The target is the Cyanophage baseplate Pam3 plug gp18 domain-containing protein from Acetobacteraceae.

Target sequence: MIQIPLIPTPSQTMNVVLNQQSYRLDLYQRSTGLYLNLWRNSAMIVSGALCQNKNPIIHASYLGIGGDLLFIDTLGNDDPRYDGLGSRFILVFIAAGEKQ

Starting nanobody binder, numbered sequentially along the chain: QVQLQESGGGLVQAGDSLRLSCAASGRTSSNLVMGWFRQAPGKEREFVAASFQTGTPKDSVKGRFTISRNNAKNTVYLQMNSLKPEDTAVYYCVARDLDIVSGGNAKTRKPYWGQGTQVTVSS

Modelled complex:
């Protein structure tokens, strides 16, 4: 399990290394929730996924990643919001076959 | 079971500082996430700060609040500087065992809540 460092801002973009491959990750806050894009090179493999507490983000959208991304509310049972990113709301990568 | 006891609240003037403490009893695991929420009169409870990992001060309200933790005492602190009347609220300590067990055996754990400590900032 790898925790992805986040900053509590309404919008951020970062490069992340997941299962030894590089991806670009966008997070952006809208009135309806926090949304995520994931890019492999120039291809968007996840587009505008609603981030939900304990709900895998990728599922079967891209099996080449070898795992999934998951938000965890460390202090409650709410979906993530930007102002708690990196502390209350953490983003983790769980490799396929790895137990959480 | 974890029980939480807040202390350090009170009446202060605008511009003053306060340090809230919250001691957890019954559990000493480093997997215990601790944090602070506050609720002003007539408003919804709002998140203030959390300490997910030991000794990591993080998350401040507009840069004025700092969270810290003493694992030997199982205690979390909220240092509040440059207090404003808008900071007037009941401040609640919250703690949760972060259960990382996956699969069909994963269990949802409820957060533990303190009774709250009143902070009043007069202008």
């Amino acid at each position: 399990m790898i925790q992805i460092p986040l900053i509590p801002t309404p919008s951020q973009t970062m490069n992340v290394v997941l299962n030894q491959q590089s991806y670009r990750l966008d997070l952006y806050q809208r009135s309806t929730g926090l949304y995520l894009n994931l890019w492999r090179n120039s291809a968007m493999i996840v587009s505008g996924a609603l981030c939900q507490n304990k709900n895998p983000i990728i599922h079967a959208s891209y099996l080449g990643i070898g795992g999934d991304l998951l938000f965890i509310d460390t202090l409650g049972n709410d979906d993530p919001r930007y102002d708690g990113l990196g502390s209350r709301f953490i983003l983790v990568f769980i490799a396929a076959g790895e137990k959480q | 079971q974890v029980q939480l006891q807040e202390s350090g609240g009170g009446l202060v003037q605008a511009g003053d500082s306060l340090r809230l403490s919250c001691a957890a009893s019954g559990r000493t695991s480093s997997n215990l996430v601790m944090g602070w929420f506050r609720q002003a009169p007539g408003k919804e409870r709002e998140f203030v700060a959390a300490s997910f990992q030991t000794g990591t001060p993080k998350d401040s309200v507009k840069g004025r609040f700092t969270i810290s933790r003493n694992n030997a005492k199982n205690t979390v602190y909220l240092q509040m500087n440059s207090l404003k009347p808008e900071d007037t609220a009941v401040y609640y300590c919250v703690a949760r065992d972060l259960d990382i067990v996956s699969g069909g055996n994963a269990k949802t754990r409820k957060p533990y809540w303190g009774q709250g400590t009143q902070v009043t900032v007069s202008s």

All structures and binding changes here are computed predictions, not experimental observations.

## Mutant 1

Problem: Summarise the predicted binding consequence of A50E with V94P.

Solution: Greatly reduced binding is predicted. In the starting design, our baseline, Ala50 in CDR2 rests against the target's Ser87 and Arg88, and Val94 in CDR3 against its Leu75. The mutant has no reliable pose. Glutamate may crowd a tight site, or proline may distort the backbone.

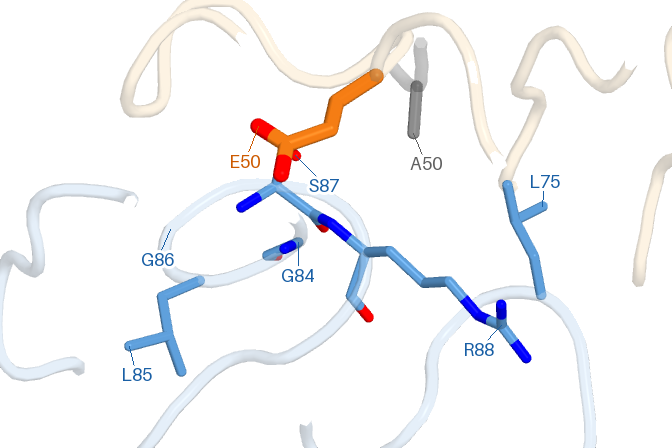
A50E overlaid on the baseline pose near Ser87 and Arg88, with the old side chain gray, the new orange and target residues blue. In every panel, a dashed line is a polar contact in that particular model; the text follows the consensus of the predictions, so the two can differ.

## Mutant 2

Problem: Are F52W and D59N predicted to weaken or strengthen binding?

Solution: Neither; predicted binding is steady, so the baseline stays. In CDR2, Trp52 keeps Phe52's contacts with target Gln3 and Ile90 but loses Thr74. Hydrogen bonds from binder Asp59 to target Ser87 and binder Gln53 to target Gln3 disappear, suggesting neither is essential.

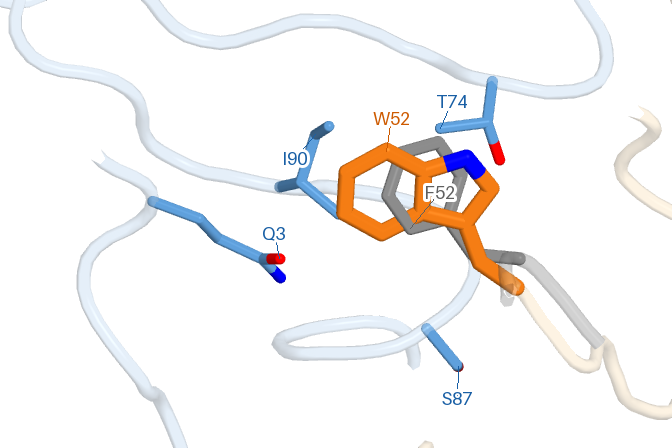
F52W beside target Gln3, Thr74 and Ile90.

## Mutant 3

Problem: Is G35W expected to undermine what the baseline does well?

Solution: Yes, predicted binding falls sharply. Gly35 in CDR1 just grazes target Leu75, and with tryptophan no dependable complex emerges. There is probably too little room for the large ring.

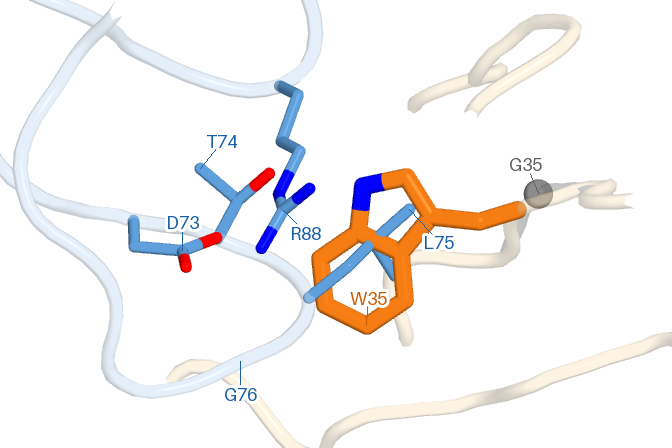
G35W overlaid on the baseline pose near target Leu75 and Arg88.

## Mutant 4

Problem: Does the modelled binder bind better with F52G?

Solution: No, it is predicted to bind far worse. Glycine removes the ring that meets target Gln3, Thr74 and Ile90, and the pose becomes uncertain. Lost packing and a floppier CDR2 could both contribute.

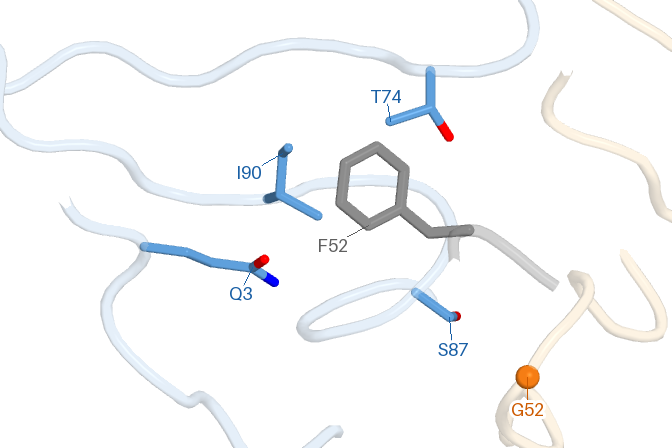
F52G with target Gln3, Thr74 and Ile90, overlaid on the baseline pose.

## Mutant 5

Problem: Summarise the predicted effect of V101I on binding.

Solution: Predicted binding is essentially unaltered, and Val101 stays. The longer CDR3 side chain turns a faint contact with target Gln100 into a fuller one, while binder Phe47 loses touch with target Gly84. Extra hydrocarbon against a polar residue seems to offer little.

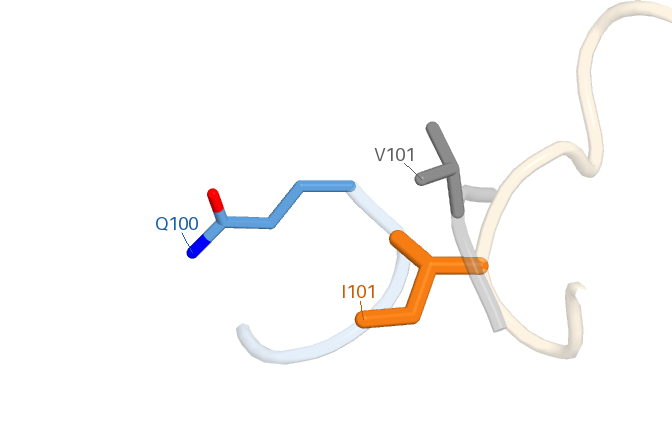
V101I beside target Gln100.

## Mutant 6

Problem: Do R96Y and L98T weaken or strengthen computed binding?

Solution: They weaken it greatly in the model. In CDR3, Arg96 hydrogen-bonds to the target backbone at Asp73 and Gly76 and lies against Thr74 and Leu75, while Leu98 also covers Thr74. The mutant finds no trustworthy pose. Tyrosine cannot reproduce arginine's array of donors and threonine offers less nonpolar surface, so either could be responsible.

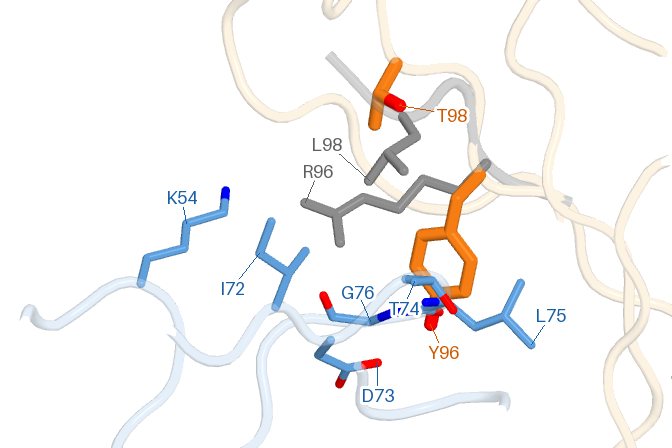
R96Y and L98T overlaid on the baseline pose along target Asp73 to Gly76.

## Mutant 7

Problem: Do R96K and P111S undermine the baseline's predicted binding?

Solution: Yes, predicted binding suffers badly, with no convincing pose. Lysine keeps the charge but lacks the branched group with which Arg96 bridges the target backbone. However, CDR3's Pro111, which skims target Leu75 and Gly76, may be needed for loop shape, so the cause is unresolved.

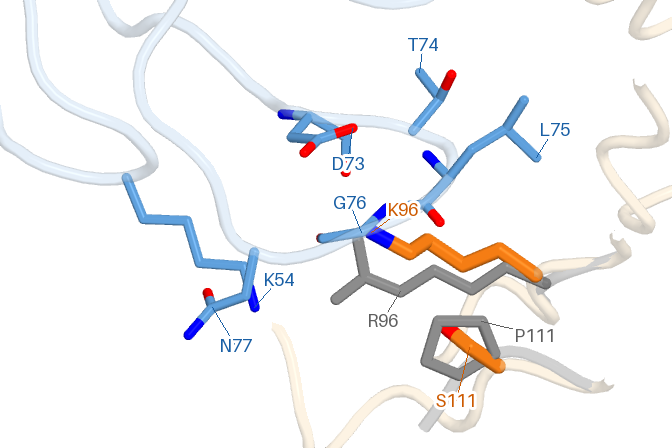
R96K and P111S near target Asp73, Leu75 and Gly76, overlaid on the baseline pose.

## Mutant 8

Problem: Is the binder expected to bind better with F52N and K58S?

Solution: No, about the same is predicted, and neither is kept. Asn52 only brushes target Gly86, Ser87 and Ile90, and binder Gln53 loses its bond to target Gln3. Ser58 in CDR2 hydrogen-bonds to target Ser87, which Lys58 did not, and may compensate. An aromatic ring at 52 thus appears dispensable in this pairing.

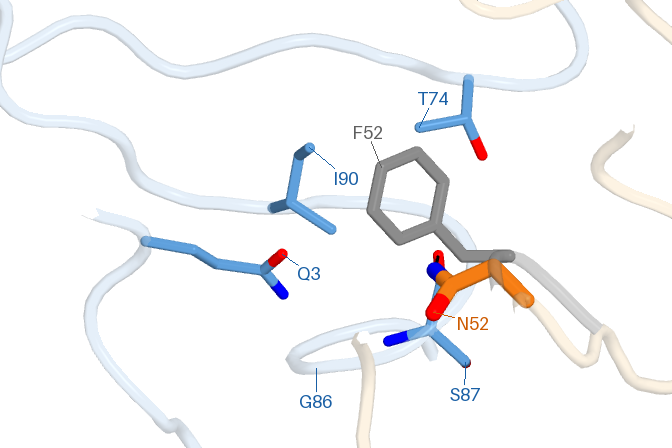
F52N beside target Gly86, Ser87 and Ile90.

## Mutant 9

Problem: Summarise the computed binding consequence of D59N with L98R.

Solution: Reduced binding is predicted, and the pose is unreliable. The mutations alter Asp59, which bonds to target Ser87, and Leu98, which covers target Thr74. Since mutant 2 tolerates D59N, suspicion falls on replacing nonpolar leucine with a charge close to binder Arg96.

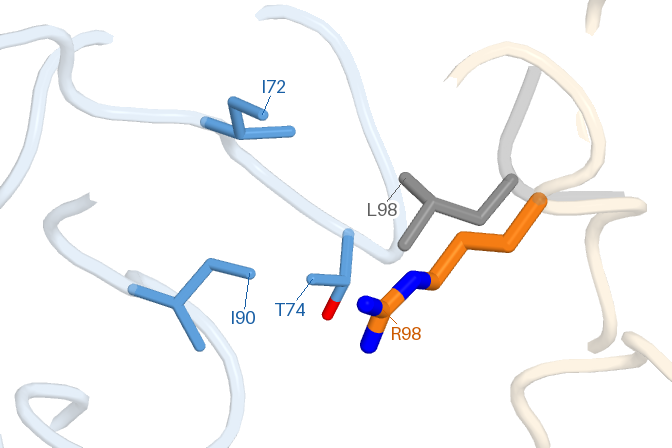
L98R overlaid on the baseline pose near target Ile72, Thr74 and Ile90.

## Mutant 10

Problem: Are F52G and K58F expected to weaken or strengthen binding?

Solution: They are predicted to weaken it severely, leaving no credible complex. Phe52's contacts with target Gln3, Thr74 and Ile90 are again removed, while Lys58 has no lasting contact to lose. F52G alone does similar damage, and a ring at 58 offers no rescue.

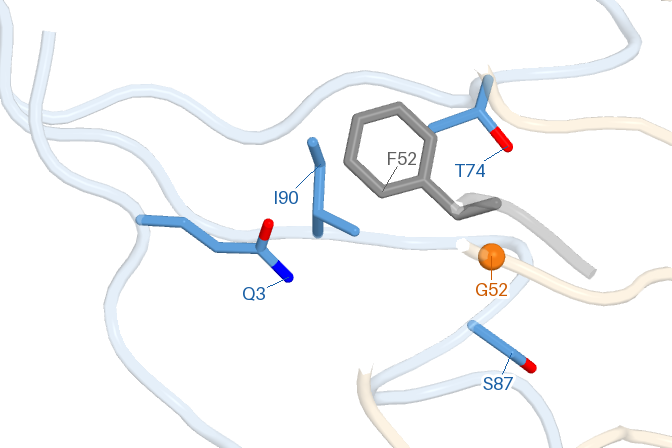
F52G near target Gln3, Thr74, Ser87 and Ile90.

## Mutant 11

Problem: Does A50Y undermine the baseline's modelled binding?

Solution: Yes, the predicted loss is large. Ala50 fits against target Ser87 and Arg88, whereas the tyrosine mutant cannot be placed with any certainty. The site probably admits only a small side chain, which would also fit mutant 1.

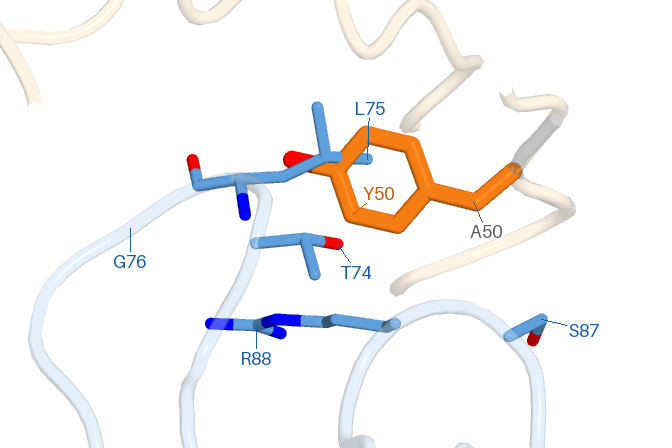
A50Y near target Ser87 and Arg88, overlaid on the baseline pose.

## Mutant 12

Problem: Is binding predicted to be better with G35S and R96Y?

Solution: No, far worse binding is predicted, without a dependable pose. Serine adds polar bulk beside target Leu75, and tyrosine replaces the arginine that bonds to the target backbone. Every mutant lacking Arg96 fares badly, although each carries a second mutation.

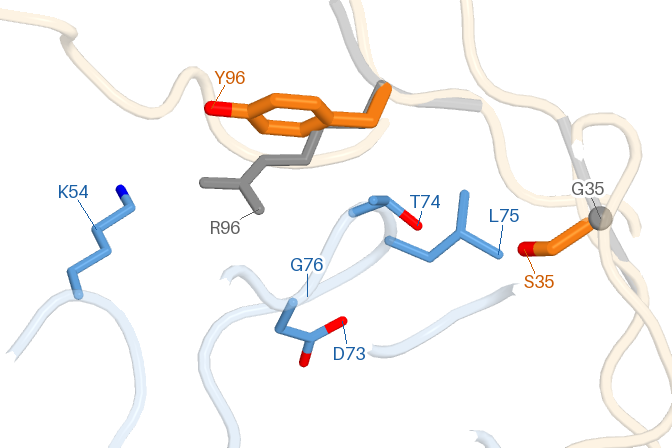
R96Y and G35S overlaid on the baseline pose around target Asp73 to Gly76.

## Mutant 13

Problem: Summarise the predicted binding consequence of G103V with T108S.

Solution: Enhanced binding is predicted, and this becomes the baseline. In CDR3, Gly103 makes no lasting contact, but Val103 nestles against the target's strand residues Leu70 and Ile94. Ser108 gives up threonine's faint contact with target Lys54. Covering the hydrophobic patch is the likelier benefit, though the mutations are not tested separately.

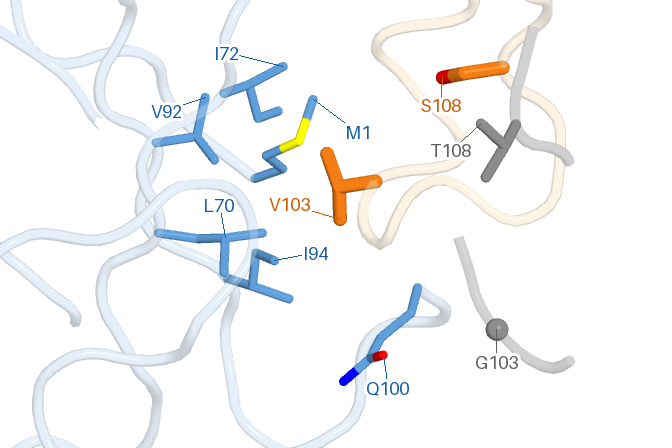
G103V and T108S with target Leu70 and Ile94, the old binder overlaid on the new pose.

## Mutant 14

Problem: Do I100P and V103G weaken or strengthen modelled binding?

Solution: They weaken it sharply in the prediction, and the pose is uncertain. Glycine removes Val103's contacts with target Leu70 and Ile94, and proline replaces CDR3's Ile100, which meets target Met1 and Ile90. The starting design manages with Gly103, so proline may do further harm by constraining the loop.

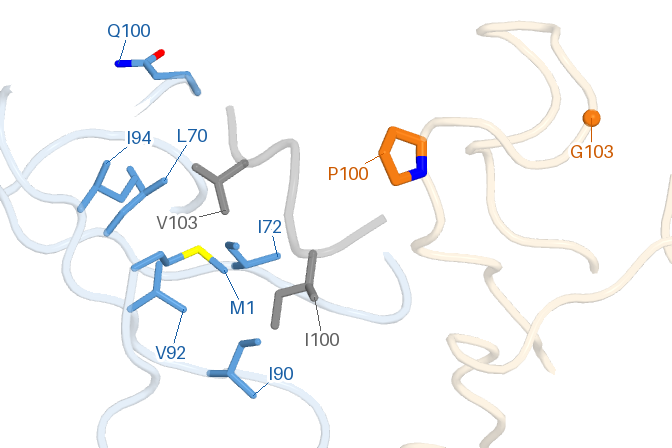
I100P and V103G overlaid on the baseline pose near target Met1, Leu70, Ile90 and Ile94.

## Mutant 15

Problem: Are I100L and K107L expected to undermine what the baseline does well?

Solution: No, they are predicted to build on it, and both join the baseline. Leu100 keeps target Met1 but loses Ile90. In CDR3, Leu107 reaches target Ile72, a hydrophobic pairing that Lys107 does not make.

The pose also shifts. Binder Ala50 gains a backbone hydrogen bond to target Ser87, and binder Phe52 leaves target Thr74. Arg96 trades its bond to the target backbone at Asp73 for one at Thr74, and no longer sits near the like-charged target Lys54. Several of these changes could contribute.

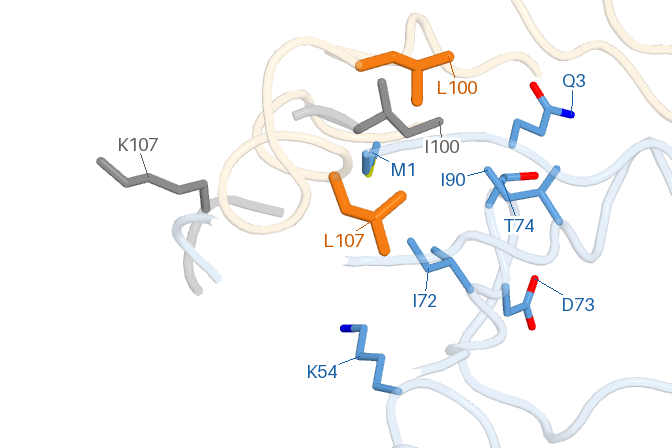
I100L and K107L with target Met1, Ile72 and Ile90.

## Mutant 16

Problem: Does the modelled binder bind better with L107V?

Solution: No, it is predicted to bind worse, so Leu107 stays. The shorter valine loses target Ile72 and only grazes Lys54. Binder Ala50 loses its bond to target Ser87, and Arg96 swaps the target's Thr74 backbone for Asp73 and Gly76 again. Leucine's reach appears to support the shifted pose.

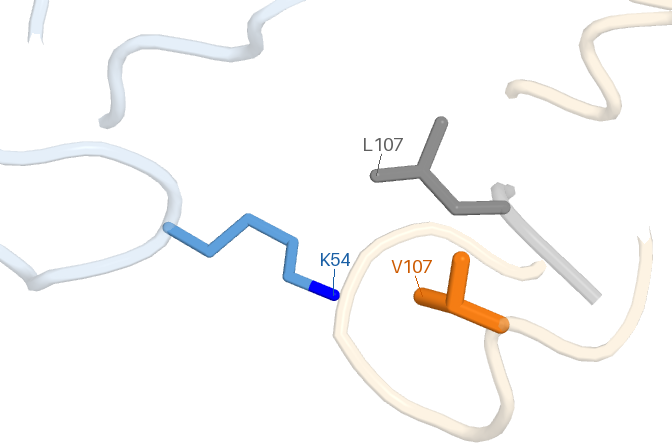
L107V near target Lys54, the old binder overlaid on the new pose.

## Mutant 17

Problem: Summarise the expected effect of V33E with S51D on binding.

Solution: Greatly reduced binding is predicted, with no reliable complex. Val33 in CDR1 sits against target Thr74 and Leu75, and Ser51 in CDR2 skims target Ser87. Burying a carboxylate at either site is probably costly, especially beside leucine.

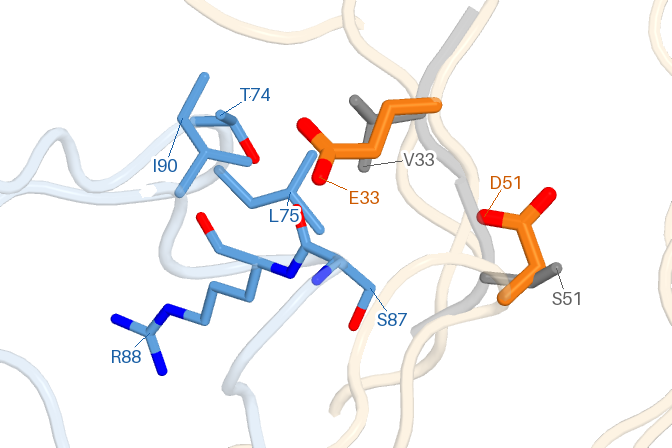
V33E and S51D near target Thr74, Leu75 and Ser87, overlaid on the baseline pose.

## Mutant 18

Problem: Is V101S predicted to weaken or strengthen binding?

Solution: It strengthens predicted binding and is kept. Neither Val101 in this baseline nor Ser101 has a persistent target contact, so contacts do not explain the gain. Serine may simply suit an exposed loop position better.

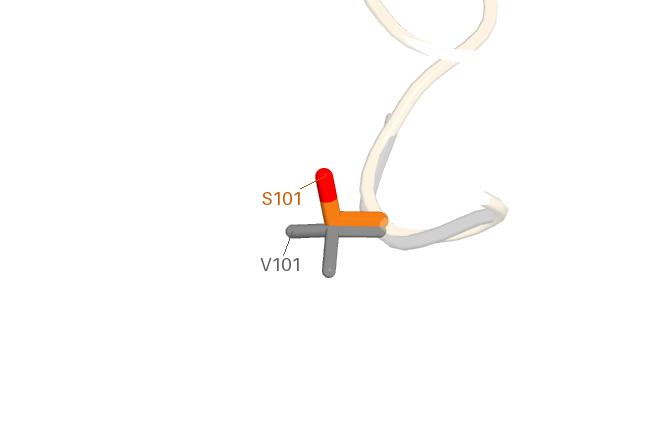
V101S, with no target residue close enough to be drawn.

## What the target wants

Mutant 18 is the best design overall, carrying I100L, V101S, G103V, K107L and T108S, and is predicted to bind far better than the start.

Final sequence: QVQLQESGGGLVQAGDSLRLSCAASGRTSSNLVMGWFRQAPGKEREFVAASFQTGTPKDSVKGRFTISRNNAKNTVYLQMNSLKPEDTAVYYCVARDLDLSSVGNALSRKPYWGQGTQVTVSS

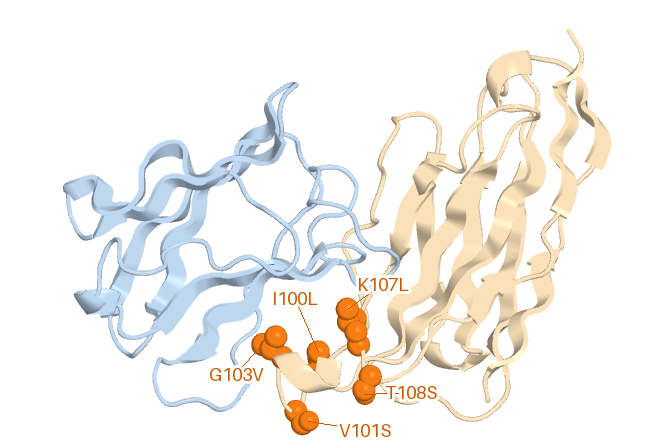
The final complex, with the target pale blue, the binder pale orange and side chains that differ from the start as orange spheres.

The predictions favor a close-fitting core around the target's Thr74, Leu75, Ser87 and Arg88. The binder supplies nonpolar Val33, Phe37, Phe47, Val94 and Leu98, small Gly35 and Ala50, and Arg96 for hydrogen bonding to the target backbone. Binder position 52, facing target Ile90, accepts phenylalanine or, in the pairings tried, tryptophan or asparagine.

They also favor aliphatic CDR3 side chains on the target's hydrophobic surface: Leu100 at Met1, Val103 at Met1, Leu70 and Ile94, and Leu107, long enough to reach Ile72. Binder position 101 does best with small, polar serine.

On the binder, the predictions argue against bulk at 35 or 50, glycine at 52 and shortening Leu107. Less certainly, because these mutations come in pairs, they argue against replacing Arg96, introducing proline at 94 or 100, and adding charge at 33, 50, 51 or 98.